Nanobody design against a bacterial nucleotidyltransferase domain protein

The target is a bacterial protein containing a nucleotidyltransferase domain. The site takes in its N-terminal loop, the helix that follows, and a strand and loop near its C-terminus.

Target sequence: MPELQVEPKDLRIIQRILRTLVPGMEVWAFGSRVHGENLKPFSDLDLVVISPVPLPCLQMLDLKEAFTESDLPFKVDLLDWSTLGESFRKKIAQSYLVVQLS

Starting nanobody sequence: QVKLEESGGGLVQAGRSLRLSCAASEHSLFKADMGWFRQAPGKERESVAVILSPRIFTSYADSVKGRFTISRDNAKKTLYLQMNSLKPEDTAVYYCAAENEVTVEYASWGQGTQVTVSS

In silico complex, binder last:
Amino acid sequence: MPELQVEPKDLRIIQRILRTLVPGMEVWAFGSRVHGENLKPFSDLDLVVISPVPLPCLQMLDLKEAFTESDLPFKVDLLDWSTLGESFRKKIAQSYLVVQLS
Amino acid sequence: QVKLEESGGGLVQAGRSLRLSCAASEHSLFKADMGWFRQAPGKERESVAVILSPRIFTSYADSVKGRFTISRDNAKKTLYLQMNSLKPEDTAVYYCAAENEVTVEYASWGQGTQVTVSS
Repeated sequence: MPELQVEPKDLRIIQRILRTLVPGMEVWAFGSRVHGENLKPFSDLDLVVISPVPLPCLQMLDLKEAFTESDLPFKVDLLDWSTLGESFRKKIAQSYLVVQLS
Repeated sequence: QVKLEESGGGLVQAGRSLRLSCAASEHSLFKADMGWFRQAPGKERESVAVILSPRIFTSYADSVKGRFTISRDNAKKTLYLQMNSLKPEDTAVYYCAAENEVTVEYASWGQGTQVTVSS
């Protein structure tokens, strides 16, 4: 069974933020906390919102601010799928976990 | 509502293993996140391991990572915690819990099972 490399207490914080600020949107985790390579205790968590069009600027700002003000012991790198280049999208799709379904 | 009942606790020597079971009364396991929590004397209750549904991935507390494994048998409506390489620090009452999809909180809790690890 695949594992997301964050503690359950932190995962609950992440889930509450996402459900509040991007309800009904699919969100993926990727990077070192998913594949485990070069993982450090304070490695960033990489998240991407799987949006068909760019998220409104205010929505993205609110989401980033919520993570910054949270009690998480690491930073969250938040991306918008619709603004990513094709090559980077392919890299993300190689290894990810779905942390919120639409 | 989901009713939860833990079993499998007991007294064991350090380095040994235990397997906890949590029987659920309803099939809603497929729609709820579930987890194991523990509370040691004089400490706050902490989450140990969770399994997210329907996305089907797990998360572990750093203190148990590599030693404990959460699993689910949907046919038996049972959540498990396999605890290997037990340490005295794992001594606690262990609870299973399920999320209430409406409130996004762990709202259904078992009565707990004592795990005591002697050195």

Residues are numbered sequentially along each chain, not by an antibody scheme. All structures and outcomes here are computed, and none has been checked by experiment. Every mutation is in the nanobody, and each mutant is compared with the parent, the best design up to that point.

In the starting model, CDR2 lies against the target's N-terminal loop and C-terminal strand, with nearby framework residues extending the contact. CDR1 and CDR3 meet the helix, which presents target Q15 and the arginines R12, R16 and R19.

R55→Y in CDR2 with Y106→D in CDR3 reduces predicted binding. In the parent, R55 rests against target V98, V99 and L101, close to the like charge of target R19. Tyrosine removes that charge but keeps only the V98 and L101 contacts. Y106 lies against target R12 and hydrogen bonds to it, whereas aspartate makes no lasting contact despite its complementary charge. Binder D33 also loses its hold on target Q15, and binder E99 and V104 lose theirs on target R19. A looser grip on the helix may explain the result, though either mutation could be responsible.

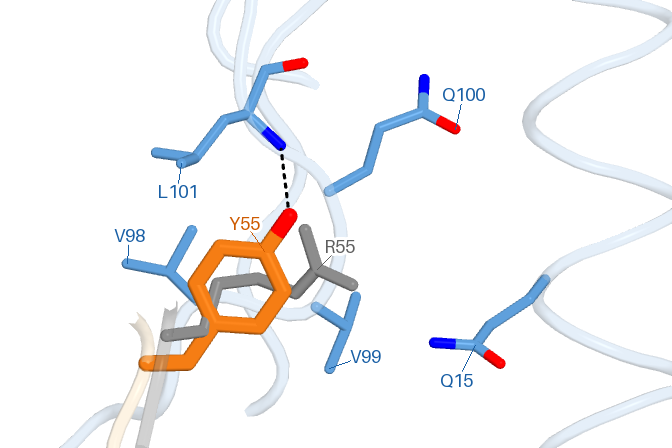
R55→Y near target Q15, V98, V99, Q100 and L101, with the old side chain in gray, the new one in orange and the target's residues in blue. Each close-up shows one of several predicted models, with close polar atoms joined by dashes; the text follows the consensus of the predictions, so the two can differ.

V50→Y with R55→A, both in CDR2, is a large predicted loss. The mutant cannot be placed reliably on the target, so only the old contacts offer clues. V50 sits against target P8 at the start of the helix, where a tyrosine ring may be too bulky. Alanine at 55 has little side chain with which to cover target V98, V99 and L101.

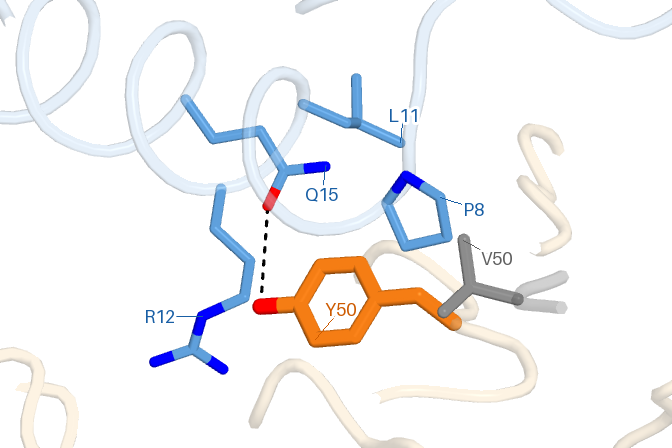
V50→Y with target P8, L11, R12 and Q15.

Combining R55→G in CDR2 with V104→K in CDR3 ranks far worse, and the modelled binding mode is again uncertain. Glycine gives up the side chain that meets the target's C-terminal residues and may make the loop more flexible. Lysine puts a positive charge where valine touches target R19. This pair alone cannot show which matters.

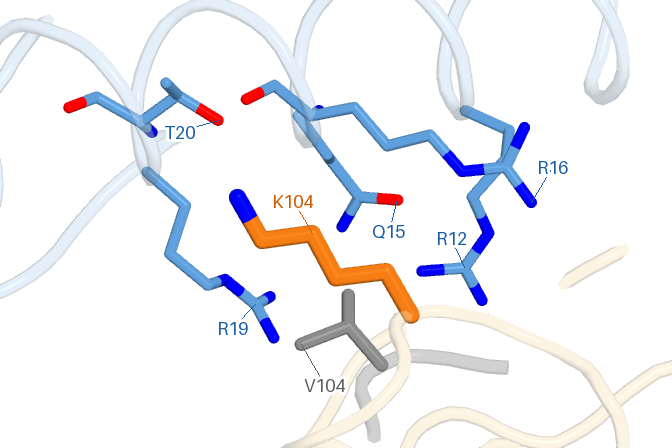
V104→K with target R12, Q15, R16, R19 and T20, the mutant laid onto the parent's pose.

L52→F in CDR2 with A107→D in CDR3 improves predicted binding. Leucine touches target L11, and the larger phenylalanine reaches Q15 as well. Position 107 has no persistent target contact as either residue. The backbone of binder V104 gains a hydrogen bond to target R12, while Y106 loses its hydrogen bond to that arginine and E99 loses its salt bridge to target R19. The ring's wider contact could help, as could extra negative charge on a loop facing arginines, but the effects are not separated. Both mutations are carried forward.

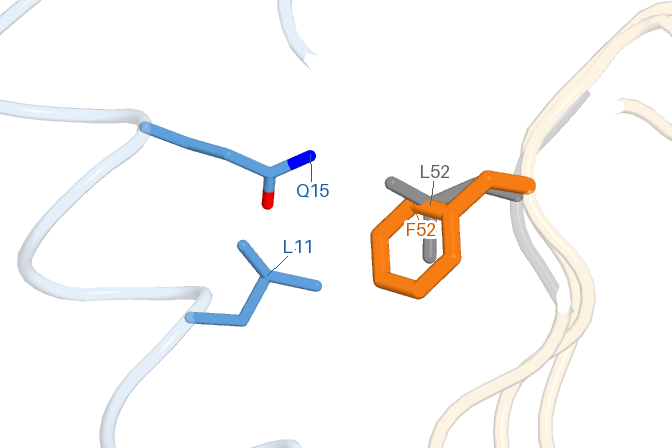
L52→F with target L11 and Q15.

On this new parent, E99→I in CDR3 is predicted to be very harmful. The glutamate forms a salt bridge with target R12, while isoleucine makes no stable contact, and the bond from the V104 backbone to R12 disappears too. The acid probably both balances the helix's charge and holds CDR3 in place, which a hydrophobic side chain cannot do in the same way.

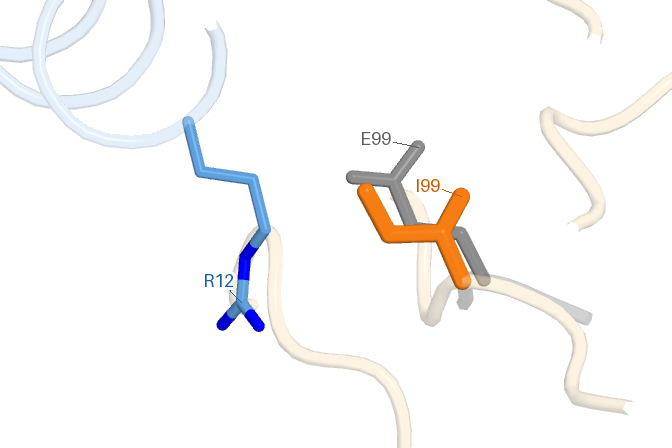
E99→I with target R12.

F52→V in CDR2 is a predicted gain. Valine only grazes target L11 and Q15, where phenylalanine rests against both. Binder E99 recovers its salt bridge to target R19, although a hydrogen bond from the backbone of binder E101 to that arginine is lost. The ring's contacts are evidently dispensable, and a smaller side chain may let CDR3 settle better against the helix. V52 joins D107 in the parent.

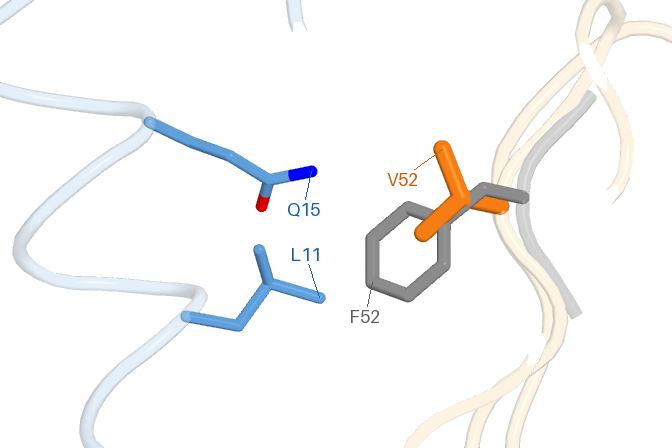
F52→V with target L11 and Q15.

With V52→L and T58→P in CDR2, predicted binding is sharply reduced, and no dependable complex emerges. Leucine replaces valine's light contact with target L11 and Q15, but it was compatible with docking in the starting design, so suspicion falls on proline. T58 touches target M1, pairs its backbone with those of target P2 and L4, and makes a further hydrogen bond to the P2 backbone. Proline has neither a backbone NH nor a hydroxyl to support this strand-like pairing.

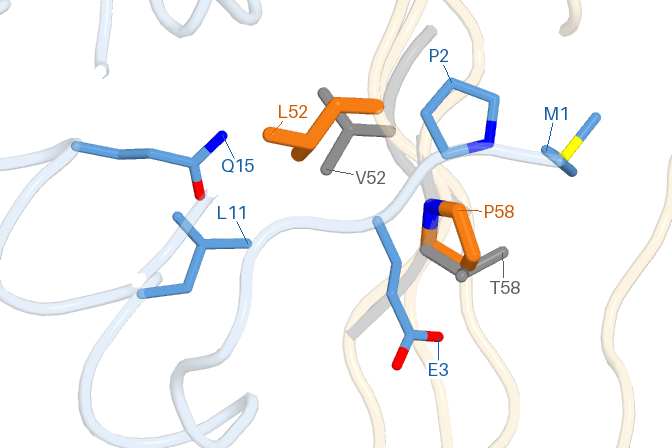
T58→P and V52→L with target M1, P2, E3, L11 and Q15.

R55→F and T58→D, also in CDR2, together rank far worse. The model gives no trustworthy placement. Phenylalanine could in principle suit target V98 and L101, which R55 touches in this parent. Aspartate, however, replaces the threonine hydroxyl with a charged group that cannot donate a hydrogen bond to the target's P2 backbone, making it the likelier problem.

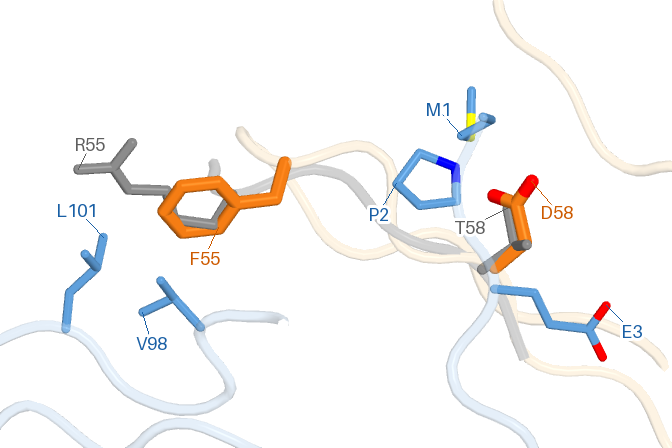
T58→D and R55→F with target M1, P2, E3, V98 and L101, the mutant laid onto the parent's pose.

F57→P in CDR2 brings a large predicted loss on its own, leaving the complex poorly defined. The parent's phenylalanine nestles among target P2, L4, L11, L97 and V99, a hydrophobic patch where the N-terminal loop, helix and C-terminal strand meet. Proline would fill much less of it and may also distort the backbone next to T58.

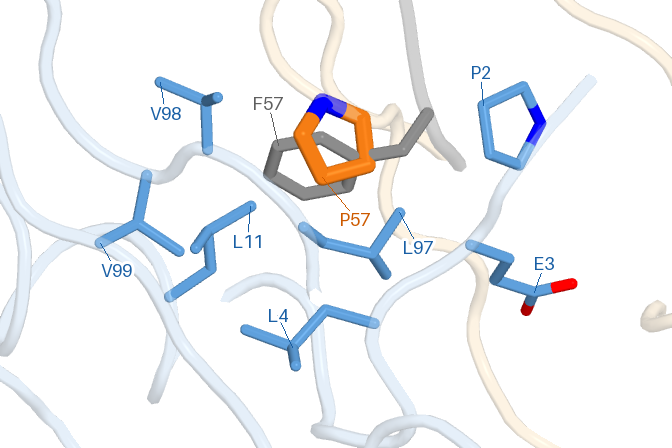
F57→P with target P2, E3, L4, L11, L97, V98 and V99.

S59→N in CDR2 with V104→N in CDR3 is predicted to be strongly harmful. Here too the nanobody finds no convincing position. S59 hydrogen bonds to the backbone of target V6 and sits against P8, a spacing that the longer asparagine may not fit. At 104, a polar amide replaces the valine that lies against target R19 and bonds to R12 through its backbone. Neither mutation can be blamed individually.

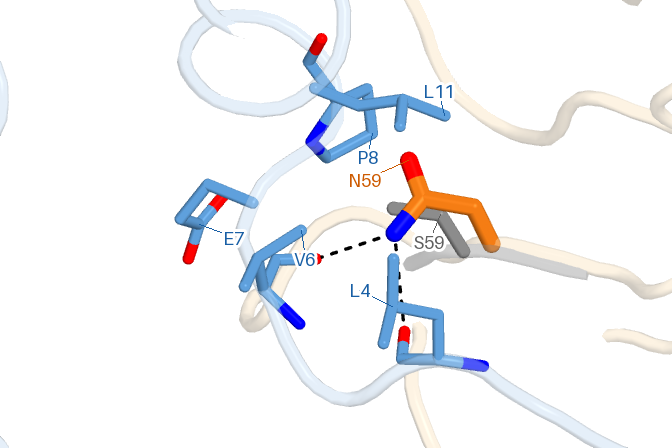
S59→N with target L4, V6, E7, P8 and L11.

The mutant with I56→D in CDR2 and V104→G in CDR3 ranks better. Position 56 touches target M1 both before and after, so that contact does not require a hydrophobic residue. Glycine gives up valine's side-chain contact with target R19, but its backbone now hydrogen bonds to both R12 and R19. Removing the side chain may let the arginine approach the main chain, although D56 could also contribute to the predicted gain. Both pass into the parent.

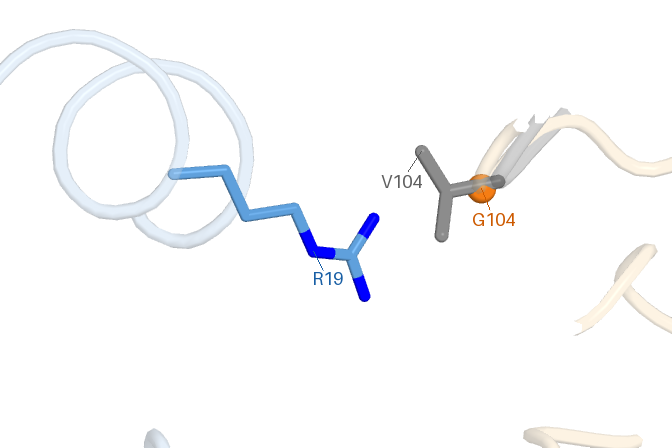
V104→G with target R19.

D33→S in CDR1 leaves predicted binding essentially unchanged. Serine drops aspartate's hydrogen bond to target Q15 and makes no regular contact of its own. Binder E99 loses its salt bridge to target R19, while binder E105 gains one to target R12. The charge pairs appear able to rearrange at little cost. The parent keeps D33.

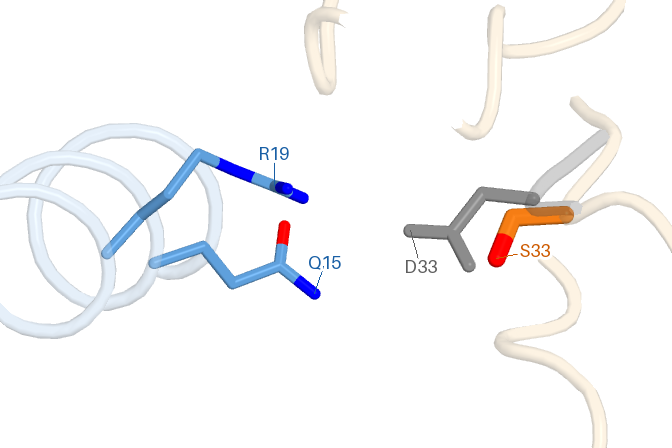
D33→S with target Q15 and R19.

For D33→Y in CDR1 with Y106→K in CDR3, the result is a large predicted loss. Tyrosine keeps the hydrogen bond to target Q15 and also leans against it, but lysine loses the contact that Y106 makes with target R12. Binder E99 gains some contact with R12 yet loses its salt bridge to R19. Further away, binder S47 loses a hydrogen bond to the target's K9 backbone and S59 leaves target P8. Removing an acid and adding a base opposite the arginines plausibly hurts, and the bulk at 33 may also shift the nanobody.

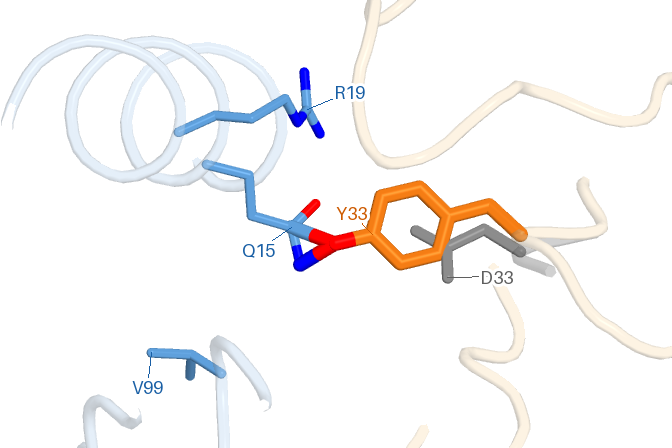
D33→Y with target Q15, R19 and V99.

T58→D alone, in CDR2, greatly reduces predicted binding, with no reliable docking. Threonine's fit against target M1 and its hydrogen bonds to P2 and L4 seem hard to replace with a carboxylate, especially beside the acidic target E3. This mutation may be enough to explain the earlier result with R55→F, which therefore says little about phenylalanine at 55.

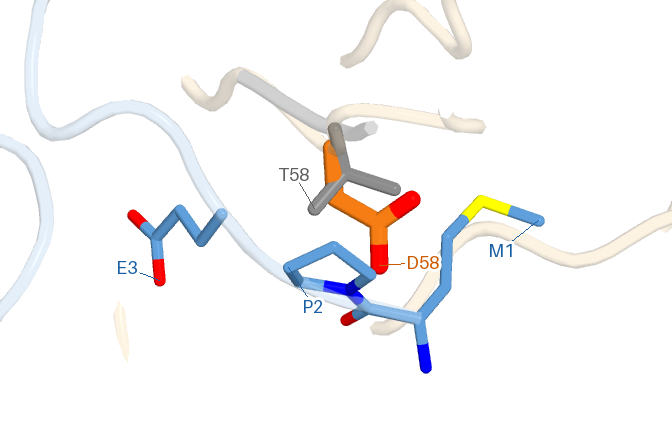
T58→D with target M1, P2 and E3, the mutant laid onto the parent's pose.

R55→P in CDR2 is predicted to be harmless, but brings no clear gain. Arginine touches target V98 and L101, and proline adds V99 and Q100. Binder D33 gains a salt bridge to target R19, and binder K65 comes against target Q5. Position 55 thus seems to need neither charge nor length in this parent, and the added contacts do not translate into a better ranking. R55 stays.

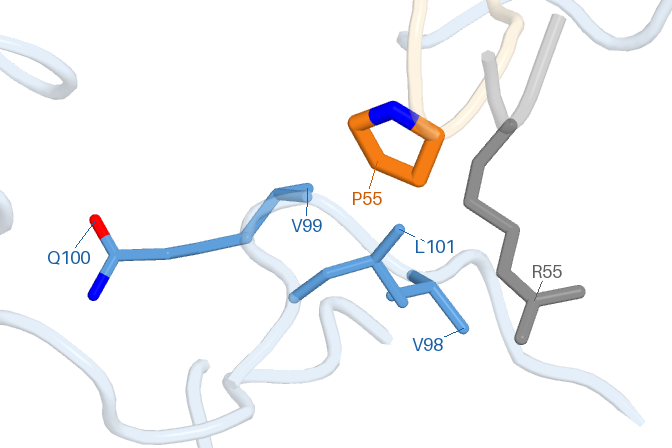
R55→P with target V98, V99, Q100 and L101.

G104→K in CDR3 ranks about level with the parent and is not kept. The backbone bond to target R12 survives and the one to R19 goes. Lysine instead lies along R19 despite their like charges, and binder E105 gains a salt bridge to R12, which may compensate. This tolerance hints that R55→G was the costlier half of the earlier pair with V104→K, though the parent has changed since then.

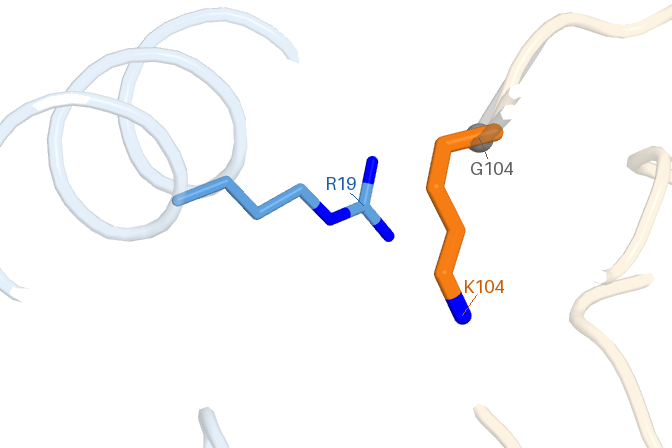
G104→K with target R19.

I51→W in CDR2 makes no appreciable difference to predicted binding. Both side chains touch target M1, and the larger ring finds no new partner, perhaps because the end of the target chain offers little more surface. I51 is retained.

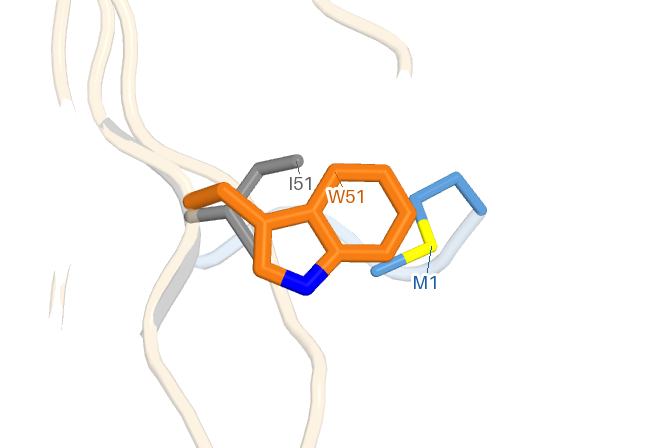
I51→W with target M1.

T58→D in CDR2 with Y106→Q in CDR3 ranks far worse, and the binding mode is unresolved. Glutamine removes the ring that rests on target R12, but its effect cannot be judged, because disturbing threonine's contacts with the target's N-terminal loop through T58→D already gives this outcome alone.

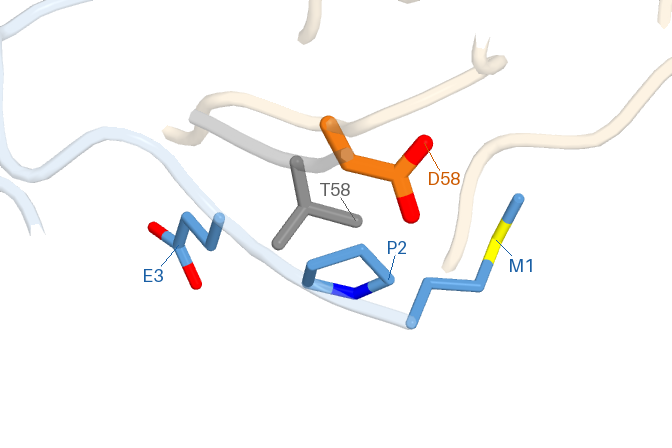
T58→D with target M1, P2 and E3.

The best design overall carries L52→V, I56→D, V104→G and A107→D. It ranks far better than the start, and its predicted interface is confident.

Final nanobody sequence: QVKLEESGGGLVQAGRSLRLSCAASEHSLFKADMGWFRQAPGKERESVAVIVSPRDFTSYADSVKGRFTISRDNAKKTLYLQMNSLKPEDTAVYYCAAENEVTGEYDSWGQGTQVTVSS

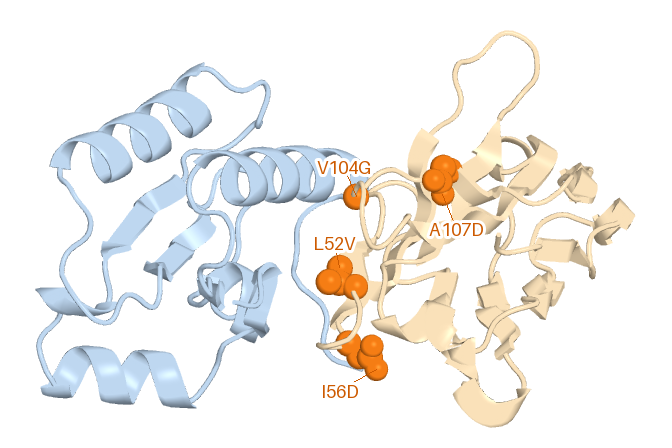
The whole final complex, with the target in pale blue, the binder in pale orange and the side chains that differ from the start as orange spheres.

The predictions favor a binder that pairs with the target's N-terminal backbone and covers the neighboring hydrophobic patch. That means a large hydrophobic side chain such as F57 over target P2, L4, L97 and V99, and T58 for hydrogen bonding to P2 and L4. Proline at 57 and aspartate at 58 are disfavored on their own, and proline at 58 probably is too. The small V50 and S59 beside target P8 are worth keeping, although their larger replacements were tried only in pairs.

Against the helix, the predictions favor an acidic CDR3, with E99 facing target R12 and R19, E105 facing R16, and the backbone at 104 available for hydrogen bonds. A hydrophobic replacement for E99 is best avoided. Valine is preferred to phenylalanine at 52, and keeping Y106 against target R12 is prudent, though its role is never isolated. D56, G104 and D107 arrive in paired gains, so their individual value is uncertain. Serine at 33, tryptophan at 51, proline at 55 and lysine at 104 are each tolerated without predicted benefit.